# Tuning a minibinder against a DUF2274 protein

The target was a DUF2274 domain-containing protein from Alphaproteobacteria.

Target sequence: MAKLKISELPDEKPVKITLELSASVFRDLQAYAAAVGRHSDQPANDLGRLASAMVARFMATDRAFAKSKRIPVPKIK

Starting minibinder: SNIYRMTIIEYPGLGLLVNIIAPRGSNVYDVTISFRGRTYDRVVTAKSSEEAERKAEEAVEEVLEEAAAQ

Folding the sequences together gives this model.
Amino acid sequence: MAKLKISELPDEKPVKITLELSASVFRDLQAYAAAVGRHSDQPANDLGRLASAMVARFMATDRAFAKSKRIPVPKIK
Amino acid sequence: SNIYRMTIIEYPGLGLLVNIIAPRGSNVYDVTISFRGRTYDRVVTAKSSEEAERKAEEAVEEVLEEAAAQ
């Protein structure tokens, strides 16, 4: 089989973000992952996935923001 | 207090997430690859974040090959 190179995959445009976290915040993130992992059979050791889910949950549960999205807003192109 | 650098790379449409973590100034990077509900851990040494990202990409290719064989 031909070797797969990620740069040769069709039109994959990765989305990248870099965070710089204080040690205390990083430890809290690790502790949160451990607490979540105790709820499931799968360890929650993927901190990037957890952080992404935290952002998504914040956006989904912010009522003021949710209300602003239902009001028609001109799209900026 | 120490700073941790965490780079998160998502490949849309593949369900692939890459997480690269190191204390600032460290040459040792923890790479976590999440694909199709499974997590793959690698440790890479690199002199820069750019080198670490290239090595993480190589690890992703290995993971994709392993997943295709299953």

Every structure and outcome here was computed, and none rests on a binding measurement.

## 1. Ile8→Leu + Glu65→Lys

These binder mutations came out level with the starting design in the prediction and were not kept. Like isoleucine, Leu8 made a backbone hydrogen bond to target Ile17 and rested against target Ile17 and Gly48, as might be expected of a similarly sized hydrophobe. Lys65 gave up the glutamate's contact with target Leu4 at no evident net cost.

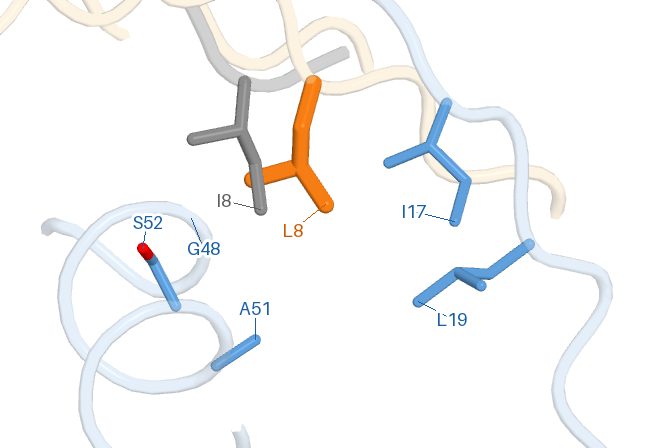
Ile8→Leu near target Ile17, Leu19 and Gly48, with the old side chain gray, the new one orange and target residues blue. Here and below, any dashes link polar atoms that lie close in one sampled model; the text follows the consensus of the predictions, so the two can differ.

## 2. Ser34→Ala + Glu53→Asp

The prediction was about unchanged, so the start remained the working design. Without a hydroxyl, Ala34 lost the serine's hydrogen bonds to target Asp46 and Arg49, which suggests they were dispensable. On the binder's helix, the shorter Asp53 still formed the salt bridge to target Lys16.

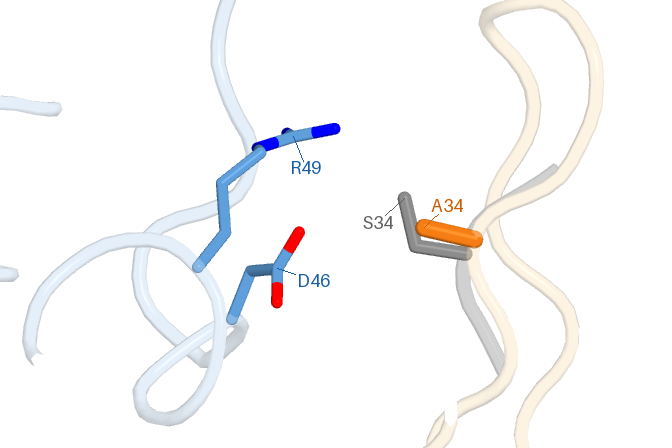
Ser34→Ala beside target Asp46 and Arg49.

## 3. Ile21→Leu + Thr32→Arg

This variant came out behind in the prediction and was dropped. Binder Ile21 had touched target Phe26 and Leu47, whereas leucine reached only Phe26. Arg32 traded threonine's packing on target Asp46 for a hydrogen bond to the backbone of target Asn45. Looser hydrophobic packing or the long, charged arginine could have been responsible.

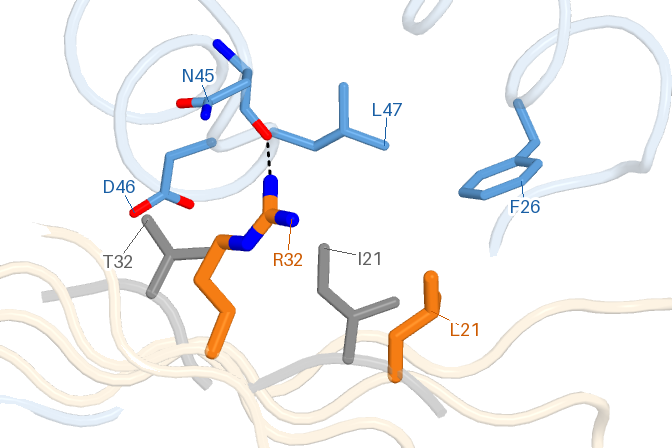
Ile21→Leu + Thr32→Arg with target Phe26, Asn45, Asp46 and Leu47.

## 4. Met6→Tyr + Ile8→Glu

The pair fell far behind, with no reliable binding arrangement predicted. In the working design, both positions paired with the target's strand through their backbones, while Met6 lay against target Leu29 and Leu47, and Ile8 against target Ile17 and Gly48. A rigid ring and a negative charge may each have suited this greasy surface poorly.

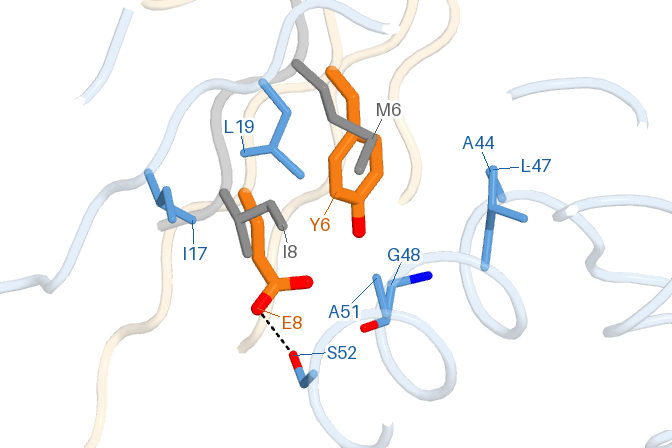
Met6→Tyr + Ile8→Glu among target Ile17, Leu19, Leu47 and Gly48.

## 5. Ile8→Val + Thr39→Ser

Here the prediction was a draw, and neither mutation was kept. The smaller Val8 preserved the backbone bond to target Ile17 and the contact with target Gly48, but no longer packed against Ile17. On the binder's fourth strand, Ser39 hydrogen-bonded to target Asn45, which threonine had only grazed.

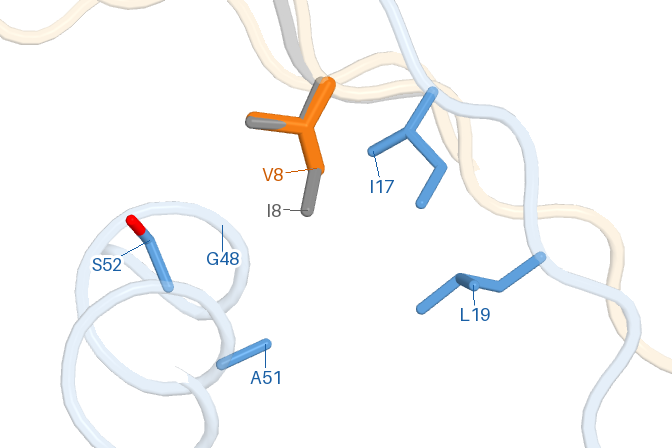
Ile8→Val near target Ile17, Leu19 and Gly48.

## 6. Asn2→Phe + Ile8→Pro + Leu17→Arg

This combination landed far behind, and the prediction could not place it with confidence. Binder Asn2 and Ile8 had made backbone bonds to target Ala23 and Ile17, and binder Leu17 had leaned on target Arg49. Proline lacks an amide hydrogen and may have disrupted the strand pairing, while Arg17 would have brought like charges together. The three effects could not be separated.

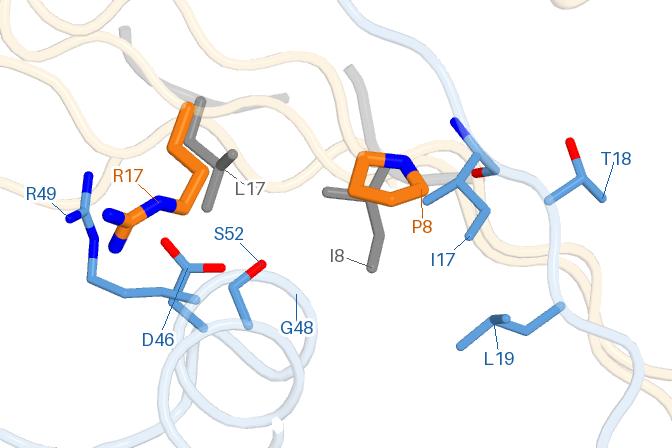
Ile8→Pro + Leu17→Arg, laid onto the earlier design's pose, with target Ile17, Gly48 and Arg49.

## 7. Ile9→Val + Glu10→Pro

The variant held level in the prediction, leaving the working design in place. Val9 touched target Lys16 just as isoleucine had. Pro10 lost the backbone bond to target Val15 but nestled against target Pro14, Val15 and Lys16. Proline was probably tolerable because this position lay at the end of the paired stretch.

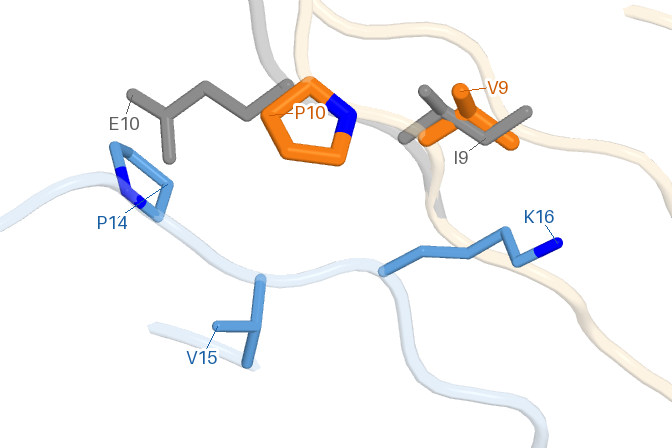
Ile9→Val + Glu10→Pro with target Pro14, Val15 and Lys16, the old binder laid onto the new pose.

## 8. Leu16→Phe + Glu61→Gln

No predicted advantage or penalty emerged, and the variant was set aside. Binder Leu16 had only brushed target Ile6, and phenylalanine found no lasting partner. Glu61 had touched target Leu4, Lys5 and Ile6. Gln61 held only Lys5, hydrogen-bonding to its backbone, so the acid's wider contacts seemed to matter little.

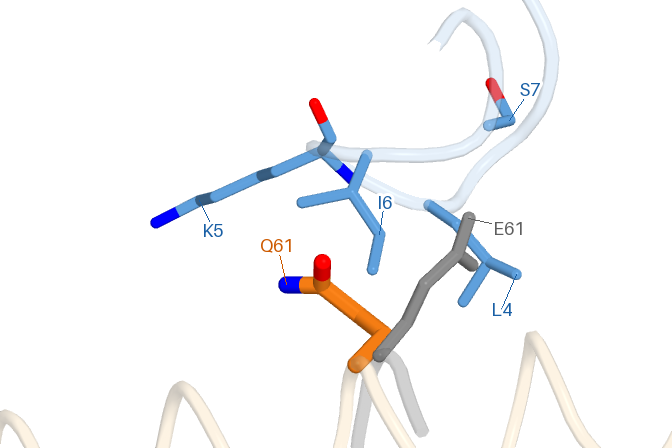
Glu61→Gln beside target Leu4, Lys5 and Ile6.

## 9. Ile9→Leu + Pro12→Glu + Glu65→Lys

These mutations tied with the working design in the prediction and were not adopted. Leu9 added target Pro14 to the existing contact with target Lys16. Glu12 lost proline's faint touch on the target's loop, and Lys65 again let go of target Leu4.

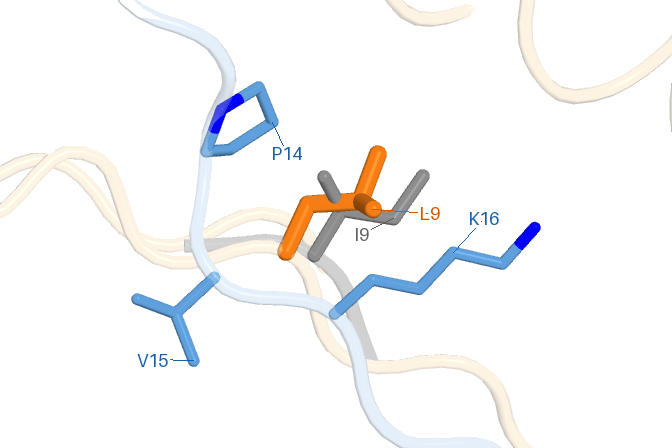
Ile9→Leu with target Pro14, Val15 and Lys16.

## 10. Met6→Gln + Asn19→Glu

The prediction put this variant far behind and gave no trustworthy complex. Glutamine placed a polar amide where binder Met6 had met target Leu29 and Leu47, and glutamate added a charge where binder Asn19 had sat against target Gly48. Burying either group without a partner could have been costly.

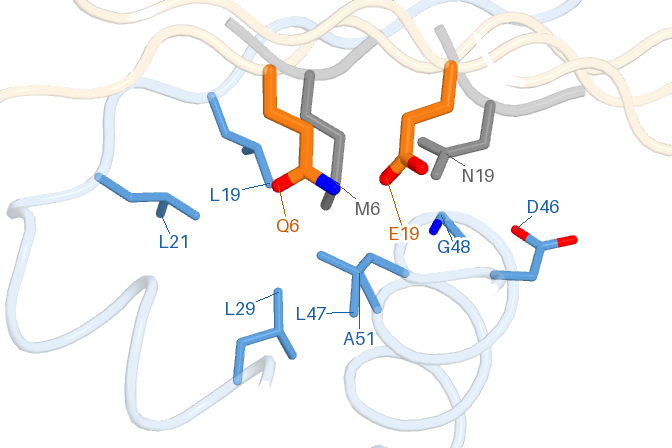
Met6→Gln + Asn19→Glu near target Leu29, Asp46, Leu47 and Gly48.

## 11. Gly13→Lys + Thr32→Gln

This pair came out ahead in the prediction and became the working design. Binder Gly13 had made no lasting contact, but Lys13 packed against and hydrogen-bonded with target Asp11 and Glu12, an acidic stretch that plausibly welcomed a positive charge. Gln32 exchanged packing on target Asp46 for a hydrogen bond to the backbone of target Leu47. Binder Met6 also shifted from target Leu47 toward Leu21 and Phe26. Either mutation may have driven the gain.

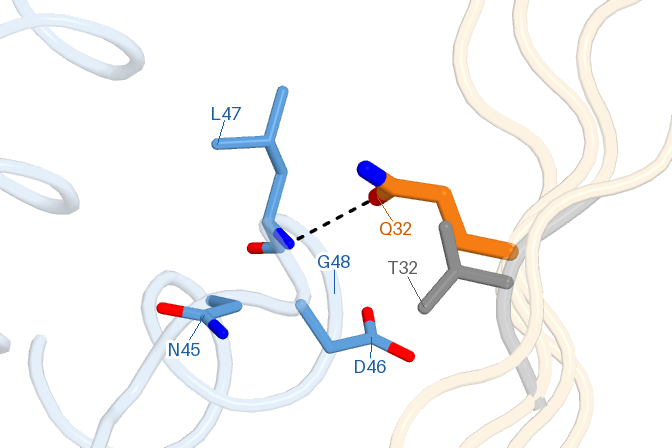
Thr32→Gln beside target Asn45, Asp46, Leu47 and Gly48.

## 12. Ile3→Thr + Glu10→Lys

Neither ahead nor behind in the prediction, this variant was not retained. Thr3 kept isoleucine's contact with target Leu21 but lost target Glu20. Lys10 preserved the backbone bond to target Val15 despite the reversed charge, consistent with a contact made through the main chain.

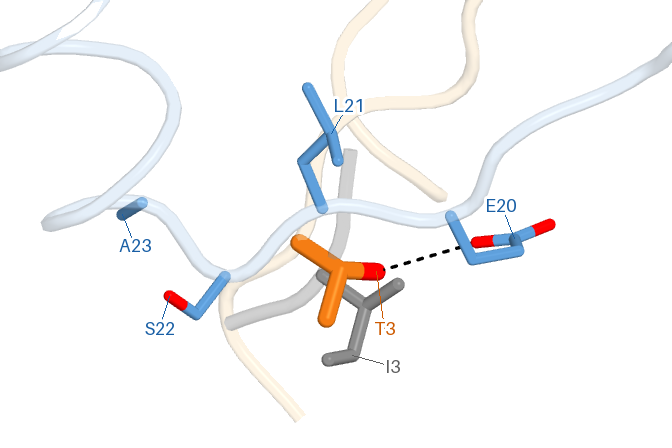
Ile3→Thr near target Glu20, Leu21 and Ser22.

## 13. Glu10→Ile + Leu14→Thr

The variant moved ahead in the prediction, and both mutations were carried forward. Ile10 kept the backbone bond to target Val15. Binder Leu14 had rested on target Ile6 and Leu9, whereas Thr14 touched target Pro10 and bonded to target Glu12 through both backbone and side chain. Binder Tyr11 and Leu64 also picked up target Pro10. A better seating of this target loop may explain the gain, though isoleucine's preference for strands could have helped.

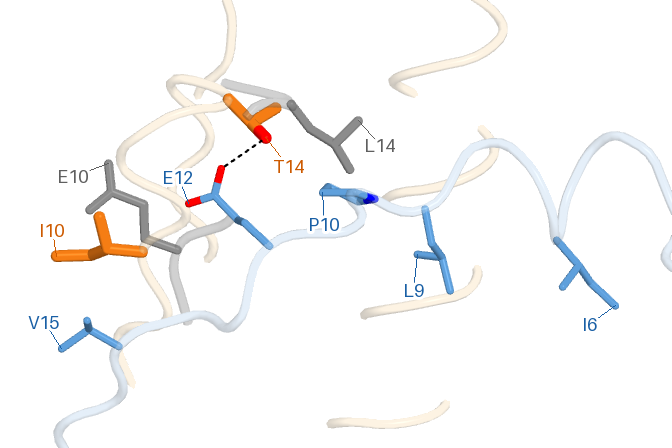
Glu10→Ile + Leu14→Thr with target Leu9, Pro10, Glu12 and Val15.

## 14. Ile8→Met + Leu16→Gln

This variant finished far behind the working design in the prediction. Met8 retained the backbone bond to target Ile17 and the contact with target Gly48, and Gln16 lost only a glancing touch on target Pro10, so the local contacts hardly explained the drop. Elsewhere, binder Met6 left target Leu21 and Phe26, and binder Tyr11 left target Pro10, hinting at a wider disturbance.

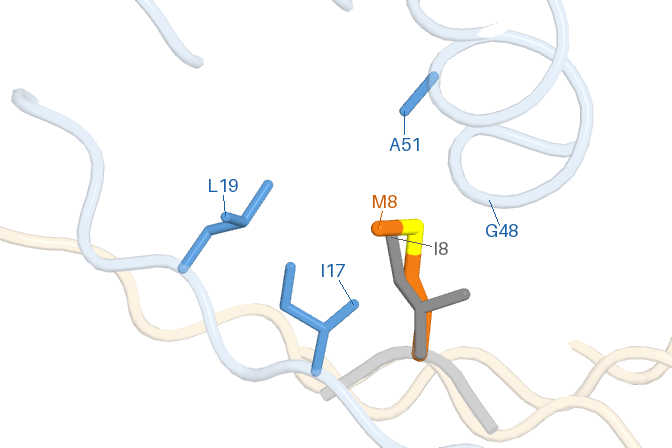
Ile8→Met among target Ile17, Leu19, Gly48 and Ala51.

## 15. Ile10→Met + Thr14→Ala

The predicted result was essentially even, so Ile10 and Thr14 stayed. Met10 kept the backbone bond to target Val15 and added packing there. Ala14 still touched target Pro10 and made its backbone bond to target Glu12, losing only the side-chain bond. Small size may therefore have mattered more than the hydroxyl.

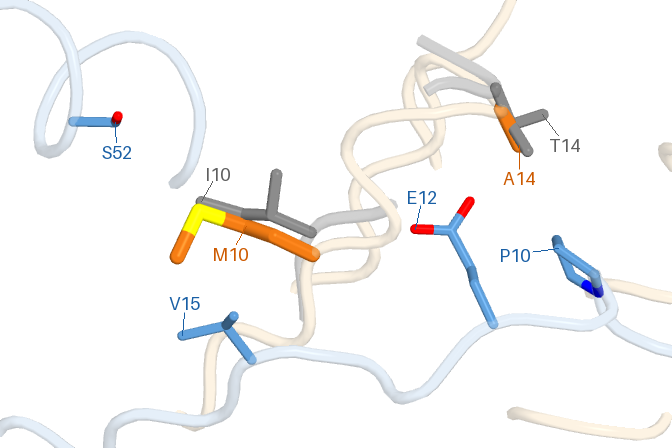
Ile10→Met + Thr14→Ala near target Pro10, Glu12 and Val15.

## 16. Tyr4→Trp + Leu16→Glu + Glu57→Asn

Together these came out far behind, with no dependable predicted fit. Binder Tyr4 had paired with the backbone of target Leu21 and packed against target Ala23 and Phe26, where tryptophan may have been too bulky. Binder Leu16 and Glu57 had barely reached target Pro10 and Leu9, respectively. Still, this was another steep fall involving a polar residue at 16, so that leucine may have supported the binder's own fold.

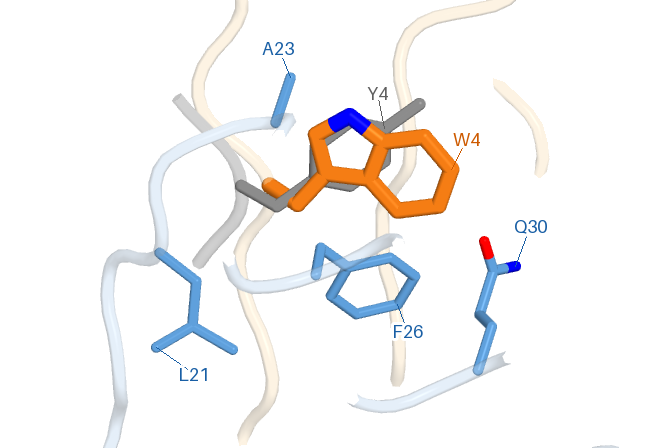
Tyr4→Trp beside target Leu21, Ala23, Phe26 and Gln30.

## 17. Ile3→Phe + Met6→Tyr

The prediction left this pair far behind. Phe3 moved from target Glu20 to Leu21 and Ser22. Tyr6 kept the backbone bond to target Leu19, but abandoned methionine's contacts with target Leu21, Phe26 and Leu29. It instead touched target Leu19 and Leu47 and hydrogen-bonded to the backbone of target Gly48. The ring probably could not follow methionine into its hydrophobic pocket, although Phe3 may have shared the blame.

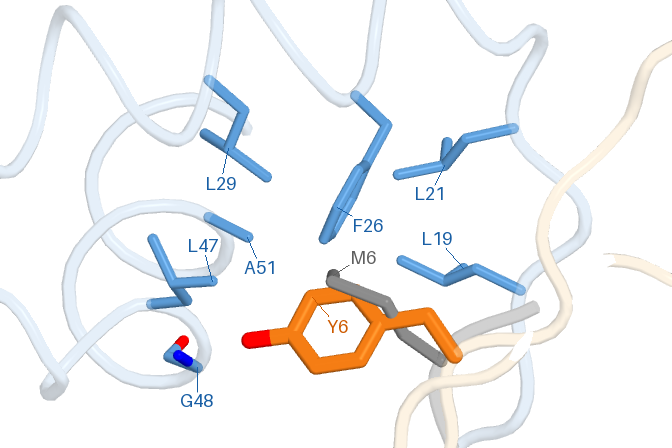
Met6→Tyr among target Leu19, Leu21, Phe26, Leu29, Leu47 and Gly48.

## 18. Arg5→Ile + Ser34→Ala + Asp41→Ser

This variant ran level in the prediction and was not kept. Ile5 lost arginine's packing on target Thr18 and its salt bridge to target Glu20, and Ala34 lost the hydrogen bond to target Arg49. Ser41 bonded to target Asn45, where aspartate had lacked a steady partner. These polar contacts seemed expendable or interchangeable.

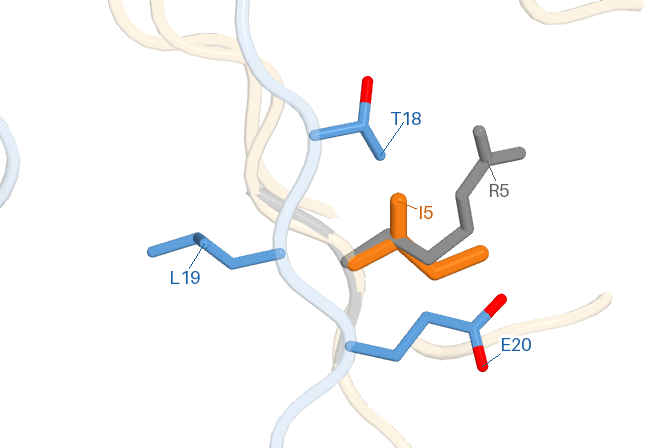
Arg5→Ile with target Thr18, Leu19 and Glu20.

## 19. Arg24→Leu + Thr39→Ile + Glu61→Val

The trio came out ahead in the prediction and became the working design. Leu24 surrendered a salt bridge to target Glu20. Ile39 packed against target Pro43, Asn45 and Asp46, a loop that threonine had only skimmed. Val61 kept glutamate's contact with target Leu9 and added target Glu8. Closer nonpolar packing plausibly outweighed the lost charge pair, though no mutation was tested alone.

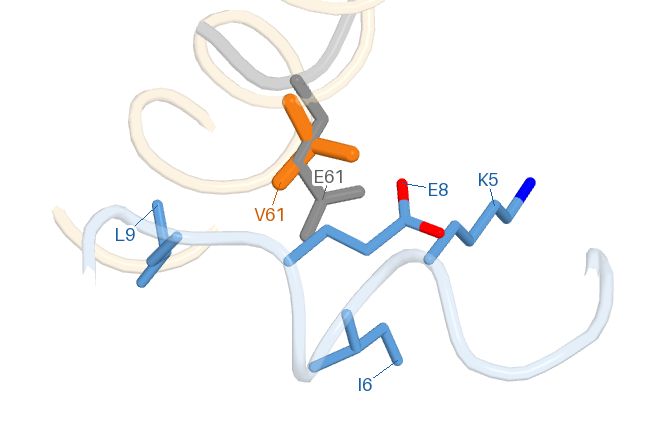
Glu61→Val near target Lys5, Ile6, Glu8 and Leu9.

## The final design and what the target wants

That last variant was the best overall, far ahead of the start and with a confidently predicted interface. It carried Glu10→Ile + Gly13→Lys + Leu14→Thr + Arg24→Leu + Thr32→Gln + Thr39→Ile + Glu61→Val.

Final sequence: SNIYRMTIIIYPKTGLLVNIIAPLGSNVYDVQISFRGRIYDRVVTAKSSEEAERKAEEAVVEVLEEAAAQ

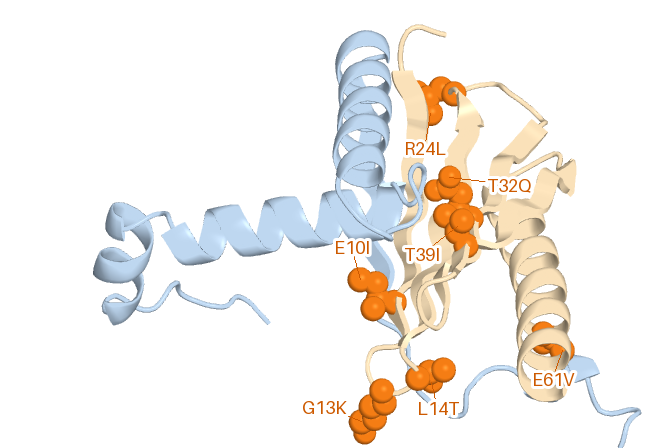
The whole final complex, with the target pale blue, the binder pale orange and the side chains that differ from the start as orange spheres.

The predictions favor a binder whose first strand pairs with the target's, with backbone bonds from binder positions 2, 4, 6, 8 and 10 to target Ala23, Leu21, Leu19, Ile17 and Val15. Along it, they favor Tyr4 against target Phe26, flexible Met6 among target Leu21, Phe26, Leu29 and Leu47, and a branched hydrophobe at 8. Position 10 accepted very different side chains.

Around that core, the favored binder had Lys13 and a small residue at 14 along the target's Pro10–Glu12 loop, Gln32 bonding to the target backbone at Asn45 and Leu47, Ile39 against target Pro43, and Val61 against target Leu9. These arrived in groups, so their separate contributions remain uncertain.

With the same caution, the predictions argue against tryptophan at binder position 4, tyrosine or glutamine at 6, glutamate, proline or methionine at 8, polar residues at 16, new charges at 17 or 19, and Leu21 combined with Arg32. They give little reason to protect the binder's salt bridges to target Glu20 or the hydroxyl of binder Ser34.